Side-chain requirements of a minibinder against a streptococcal YhcH/YjgK/YiaL family protein

The surface that the binder covers on this Streptococcus YhcH/YjgK/YiaL family protein is a largely hydrophobic stretch of strands and adjoining loops, rich in leucine, isoleucine and aromatic residues. All structures are predicted, and the changes in binding come from computational assessment of those structures, not from experiment.

The target sequence is KQFILFLINQVENNQFEHHKNYADLHLLIEGHEYSSYGSRIKDEAVAFDEATDIGFVHCHEHYPLLLGYHNFAIFFPGEPHQPNGYASMEEKVRKYLFKILID

The 74-residue starting binder is MERIAAIFGFGNSEEFLKEKKITVKNKKGEKEIVKRITLEEEDPDDIDVWLLTIETEKGNEVVYRQKDGEVTKL

Predicted complex (target, then binder):
């Protein structure tokens, strides 16, 4: 039963995306999803790409947010996040993602 | 139907926002600290149109509207 632990280790689960110009709004229509907020940036994981407004960082701390119909998540520019975490393998998930230009 | 922002950590979103000191620009272009964020349907019969209201500590509001996948600042 140890192979499940190896699958977790193969995922770069400590890489958090961030943006400089757009906020990400995650709105679930159906189902539930964990989306993690990253705190205390440790170092750069993937260099920031100005053309796509995306970079990746490692964080010392992270906090899971359980998203569902009754709430939403918004991540402002400079806020590391890691979305798309399963809350239940048996649950159908539908969501919208909106990019909001913060000027 | 009004939705509340996801709760970060152990408190409500207002407590978290106060500690993060996230800012938005008011109509004059001045940065103000975000106090509260709410999302609501503009028309309860049209679930695809949203208003996102960002209230600042100074009592000003910054509103974004989404329709047909397009987000505009009001």
């Amino acid at each position: 039963k140890q192979f499940i632990l190896f699958l977790i280790n193969q995922v770069e689960n400590n890489q958090f995306e961030h943006h400089k110009n757009y906020a990400d709004l995650h709105l679930l229509i159906e189902g539930h999803e964990y989306s993690s907020y990253g705190s205390r940036i440790k170092d750069e994981a993937v260099a920031f790409d100005e053309a796509t407004d995306i970079g990746f960082v490692h964080c010392h701390e992270h906090y899971p947010l359980l998203l569902g119909y009754h709430n939403f998540a918004i991540f402002f520019p400079g806020e590391p996040h890691q979305p798309n975490g399963y809350a239940s393998m048996e649950e159908k998930v539908r969501k919208y993602l909106f990019k909001i230009l913060i000027d | 139907m009004e939705r509340i922002a996801a709760i970060f950590g152990f408190g409500n979103s207002e407590e978290f926002l106060k500690e993060k000191k996230i800012t938005v620009k008011n109509k004059k272009g001045e940065k103000e600290i975000v106090k509260r964020i709410t999302l609501e349907e503009e028309d309860p019969d049209d679930i695809d149109v949203w208003l996102l209201t960002i209230e600042t500590e100074k009592g000003n509001e910054v509103v974004y509207r989404q329709k047909d996948g397009e987000v505009t600042k009001l």

The binder's N-terminal loop pairs with the backbone of target F72, its helix meets target Y37, and its strands cover a patch running from target L25 and F72 to F98 and I100. Substitutions always refer to the binder. Each mutant is compared with the baseline, the best design up to that point, which is retained unless the mutant improves on it.

The combination of I37Q and L52Y is strongly disfavored by the calculation. In the baseline, I37 in the second strand lies against target F72, I74 and F76, and L52 in the third against L25 and F72. The mutant has no reliable pose, but an amide and a bulky phenol plausibly suit this nonpolar patch poorly.

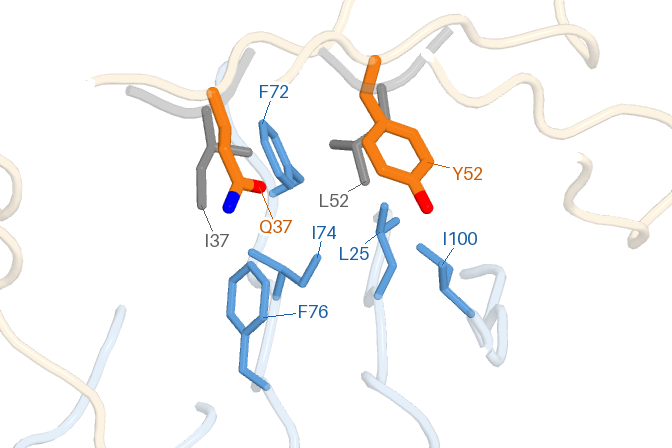
L52Y and I37Q overlaid on the baseline pose near target L25, F72, I74 and F76, with old side chains gray, new ones orange and target residues blue. These views use one predicted model apiece and draw its polar contacts as dashes; a bond that most other predictions lack is treated as absent in the text.

L52V with K73E gives a large predicted loss. Valine may be too short to reach target L25 and F72, while glutamate in the fifth strand replaces a salt bridge to target D103 with a like charge. No dependable complex emerges to separate these effects.

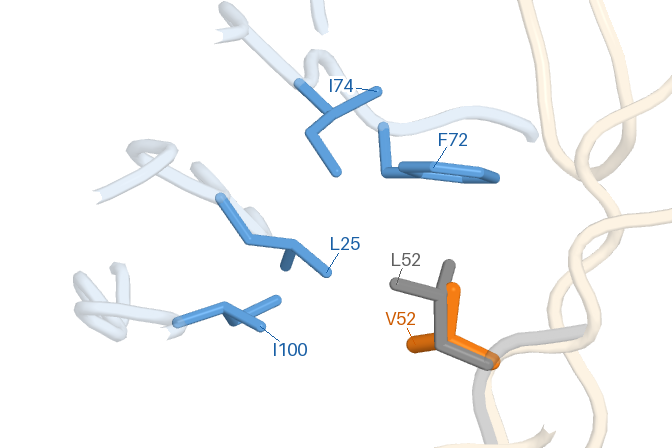
L52V overlaid on the baseline pose beside target L25 and F72.

M1A and F8M together are predicted to be highly deleterious. Both lie in the N-terminal loop, where M1 touches target Y69 and F8 touches L65. The mutant cannot be placed with confidence, though shortening one side chain and removing a rigid ring could loosen the loop.

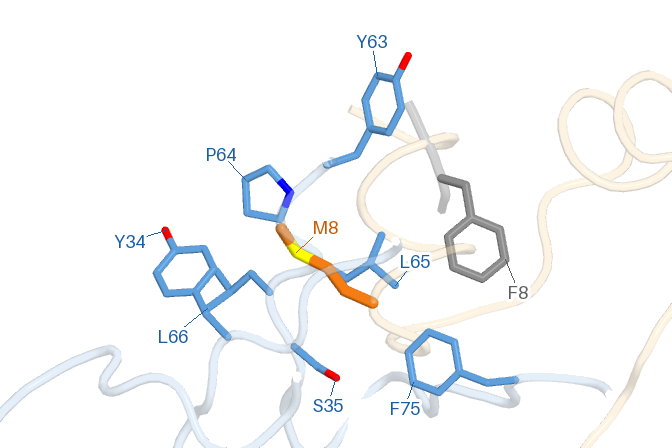
F8M overlaid on the baseline pose near target Y63 and L65.

The calculation disfavors R3L with F16L. Binder R3 rests on target L27, Y69 and F72 and hydrogen-bonds to the backbone of L28 and Y69, while F16 in the helix meets Y37. Leucine offers neither hydrogen bonding nor an aromatic face, although the uncertain pose leaves the cause open.

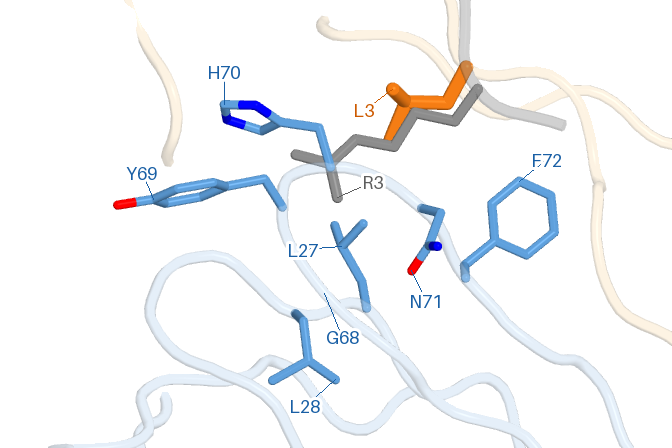
R3L near target L27, L28, Y69 and F72.

A predicted loss follows K20M with K73L. Helix residue K20 hydrogen-bonds to target Y37, and K73 pairs with D103. Nonpolar replacements can form neither interaction, which may be why no convincing pose is found.

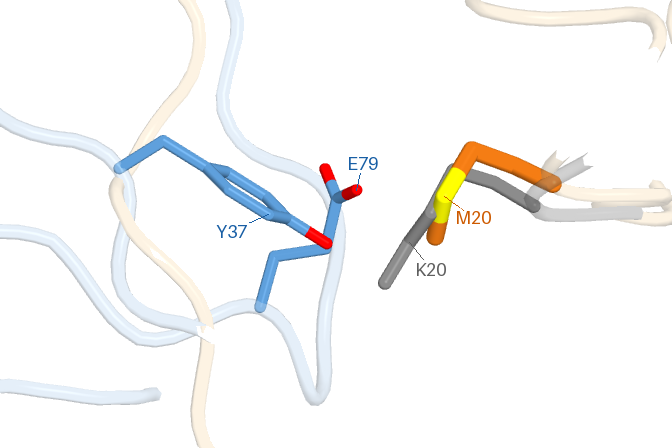
K20M overlaid on the baseline pose beside target Y37 and E79.

L39F with Q66E is heavily disfavored by the calculation. L39 in the second strand fits among target L25, L27 and F72, and Q66 in the fourth lies on F98. The mutant's placement is unresolved; a ring might crowd the first site, and a charge would be costly to bury at the second.

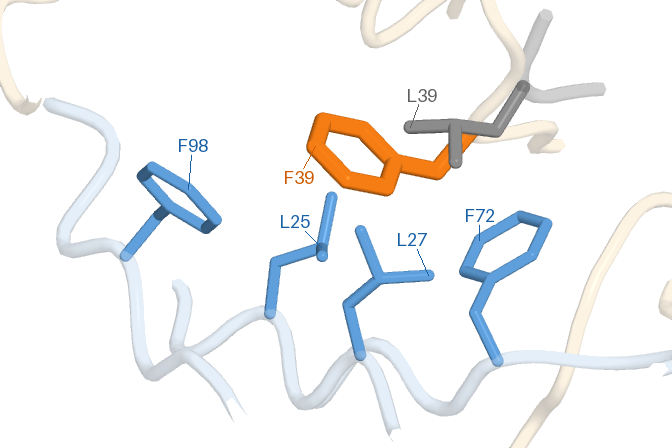
L39F overlaid on the baseline pose among target L25, L27, F72 and F98.

For R3K with F8V, the predicted loss is large, and no trustworthy pose results. Lysine keeps the charge of R3 but has fewer hydrogen-bond donors for the target backbone, and valine may fall short of target L65, which F8 covers.

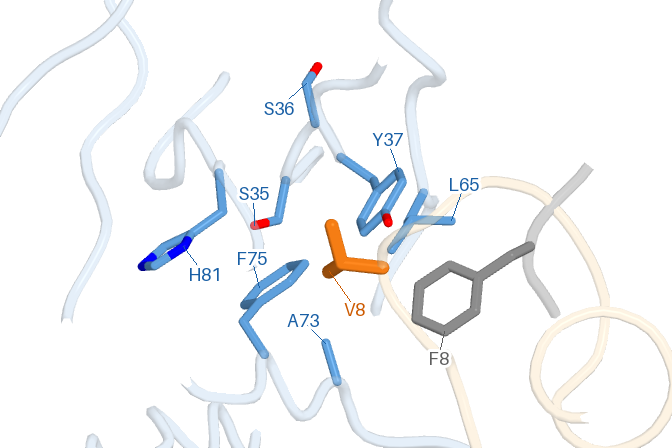
F8V overlaid on the baseline pose near target Y37 and L65.

I4G with L52F is predicted to be severely deleterious. Binder I4 pairs with target F72 through its backbone, which glycine could still do, albeit with more flexibility. Phenylalanine may overfill the space beside target L25 and F72. Without a credible pose, both explanations are tentative.

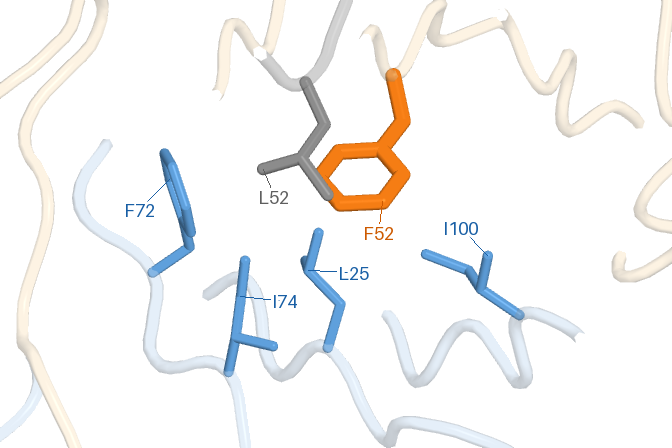
L52F beside target L25, F72, I74 and I100.

A5M with Q66M brings a large predicted gain and becomes the baseline. In the N-terminal loop, A5 touches only target F72, whereas M5 also reaches I74. M66 keeps the contact with F98 and adds L25. Flexible, nonpolar side chains appear to fill out the hydrophobic patch, though neither can be credited alone. Binder I4 gains a backbone hydrogen bond to target H70 and D48 bonds to Y96, while F16 leaves Y37 and L52 leaves F72.

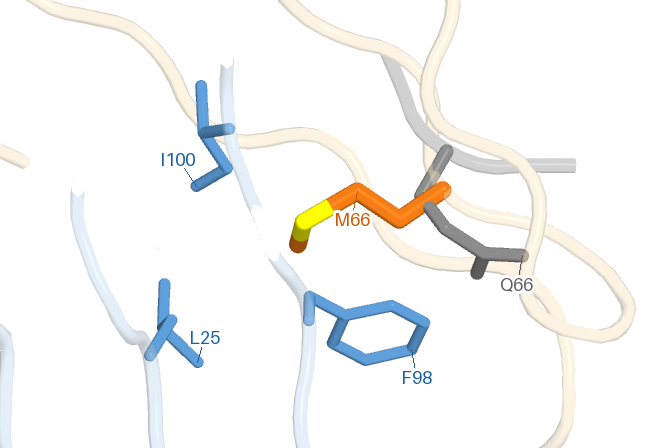
Q66M beside target L25, F98 and I100.

R3Y with V34I is predicted to be beneficial, and both substitutions are carried forward. Y3 keeps arginine's contacts with target L27, H70 and N71 but gives up Y69, F72 and the hydrogen bonds, so a flat ring may serve here without them. I34, in the second strand, just grazes target F76, where valine has no steady contact. Binder L17 and K20 also settle on F76, while M66 loses L25. Either substitution could underlie the gain.

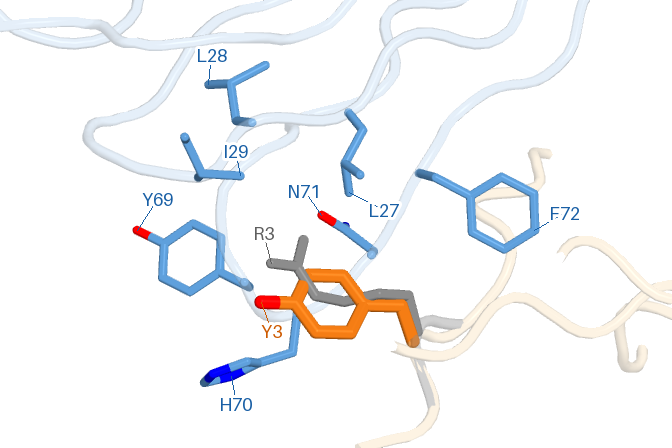
R3Y near target L27, H70, N71 and F72.

A6I with V24I produces a large predicted loss. I6 retains alanine's backbone pairing with target F72 and its contact with L65, and adds L67 and N71. I24, in the first strand, meets target I102 as valine does. Binder F8 loses L65 and M66 loses I100, so the added bulk may displace useful packing.

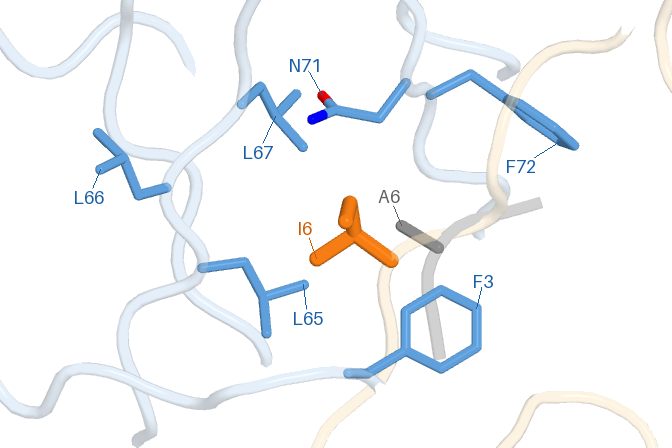
A6I near target L65, L67, N71 and F72.

The calculation strongly disfavors F16S with V24E. In this baseline F16 again lies on target Y37, and V24 on I102. Serine removes the ring, and glutamate brings charge to a nonpolar contact close to target D103. These are plausible costs, but the mutant has no well-defined pose.

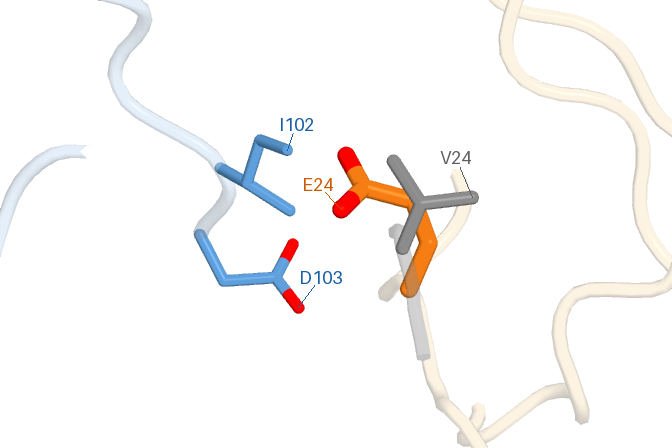
V24E overlaid on the baseline pose beside target I102 and D103.

I54F with V71Q is predicted to be deleterious. F54, in the third strand, rests on target I102, which isoleucine only brushes. Q71, in the fifth, trades valine's packing on F98 and I100 for contact with L101 and a hydrogen bond to its backbone, while binder Y64 loses its own bond there. The exchange probably sacrifices hydrophobic cover for little polar benefit.

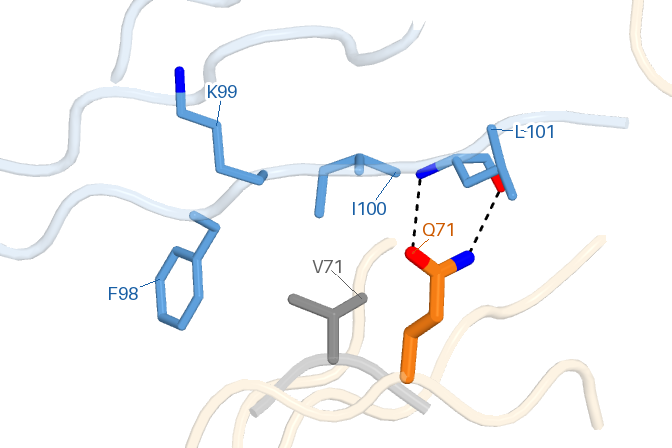
V71Q near target F98, I100 and L101.

Pairing V24I with V71Q leads to a large predicted loss. The binder shifts, leaving I24 only glancing contacts with target I100, L101 and I102. Q71 keeps F98 and bonds to the backbone of K99 but loses I100, and binder Y3 leaves L27 and N71. Both V24I mutants fare worse than their partner substitutions do in other company so far, hinting that position 24 has little spare room.

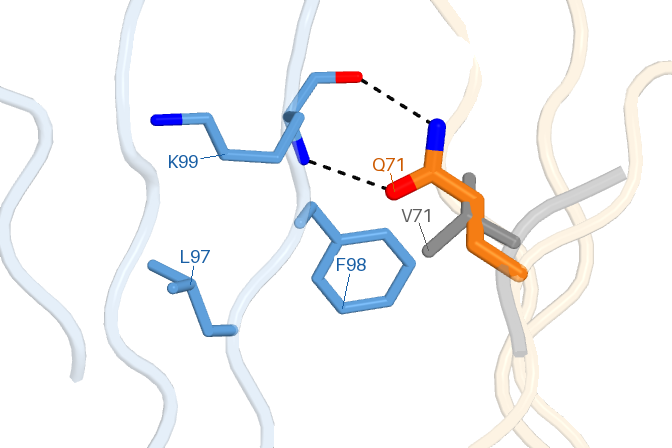
V71Q near target F98 and K99, with the baseline binder laid onto the new pose.

A6I with K21G is disfavored by the calculation. I6 again adds target L67 and N71, while binder F8 loses L65, Y3 loses N71 and M5 loses I74. Loop position 21 has no steady target contact with either side chain, so crowding by I6 is the likelier cause, although glycine could loosen the fold.

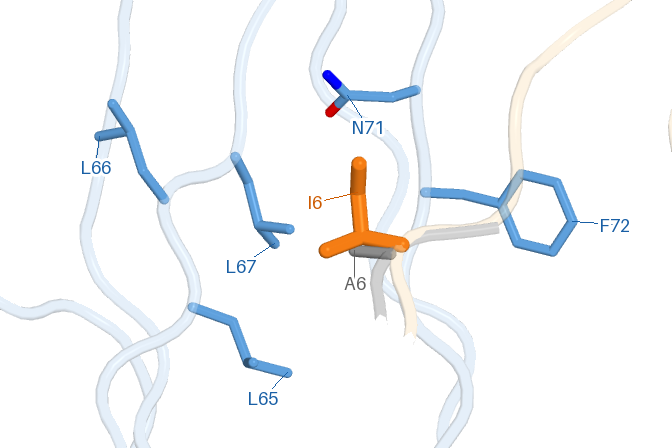
A6I beside target L65, L67 and N71.

A6I with S13M also gives a predicted loss. Helix position 13 makes no lasting contact before or after. I6 keeps the backbone pairing and reaches target L67 and N71, but it leaves L65, and binder Y3 again loses N71. The recurring loss with different partners suggests that isoleucine disturbs its neighbors more than its new contacts repay.

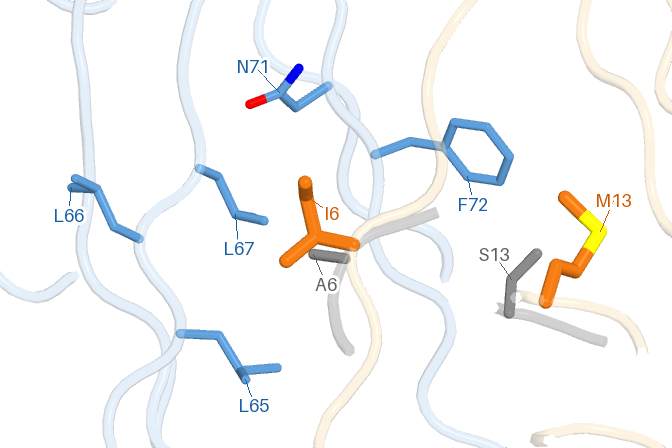
A6I and S13M, with target L65, L67, N71 and F72.

Y3K with A6N is predicted to be strongly deleterious. K3 holds none of tyrosine's contacts with target L27, H70 and N71, and N6 scarcely reaches F72, losing both L65 and the backbone pairing. The binder shifts, and I4 loses its bonds to target H70 and F72. These polar side chains apparently fail to anchor the loop.

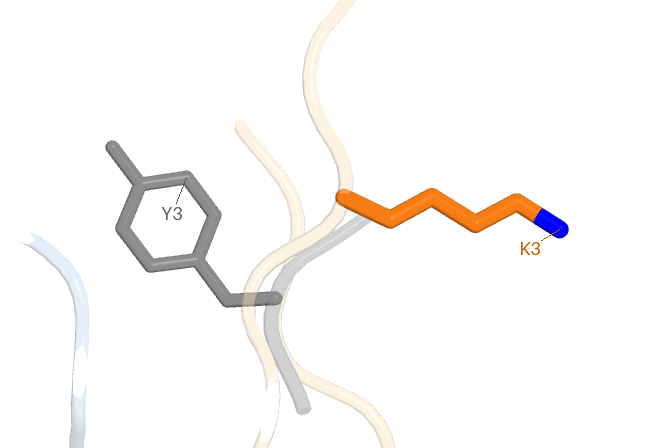
Y3K with the baseline binder laid onto the new pose, where no target residue is near enough to draw.

The best design overall carries R3Y, A5M, V34I and Q66M. Its interface is confidently modelled, and its predicted gain over the start is large.

Its sequence is MEYIMAIFGFGNSEEFLKEKKITVKNKKGEKEIIKRITLEEEDPDDIDVWLLTIETEKGNEVVYRMKDGEVTKL

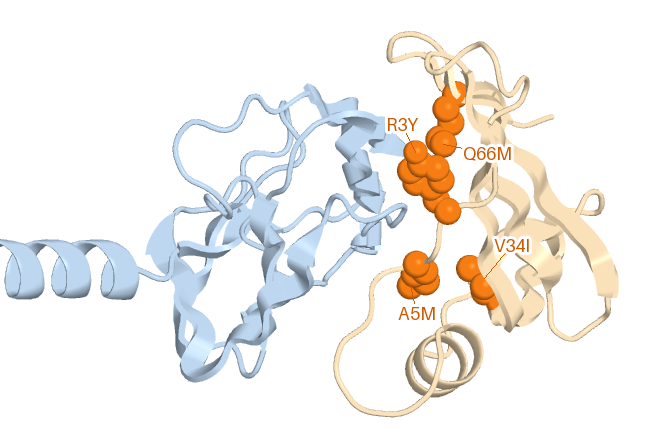
The final complex, with the target pale blue, the binder pale orange and side chains that differ from the start as orange spheres.

The predictions favor a binder that pairs its backbone with the target loop at H70 and F72, through binder positions 4 and 6, and covers the neighboring hydrophobic surface with closely fitted side chains. In the N-terminal loop, they favor tyrosine at 3 against target L27, H70 and N71, methionine at 5 against F72 and I74, a small alanine at 6, and phenylalanine at 8 against Y37, Y63 and L65. In the strands, they favor aliphatic I37, L39 and L52 over target F76, F72, L27 and L25, with M66 and V71 on F98 and I100 and a compact V24 on I102. Binder W50 and Y64, never varied, add aromatic cover, and in the helix F16 meets target Y37 while K20 forms a salt bridge with E79.

The changes to avoid are added bulk at binder positions 6, 24 and 39, a different size at 52, lysine at 3, loss of the rings at 8 and 16, and polar or charged groups at 24, 37, 66 and 71. Because every substitution is tested with a partner, these preferences are inferences, best supported where a position gives the same predicted outcome repeatedly.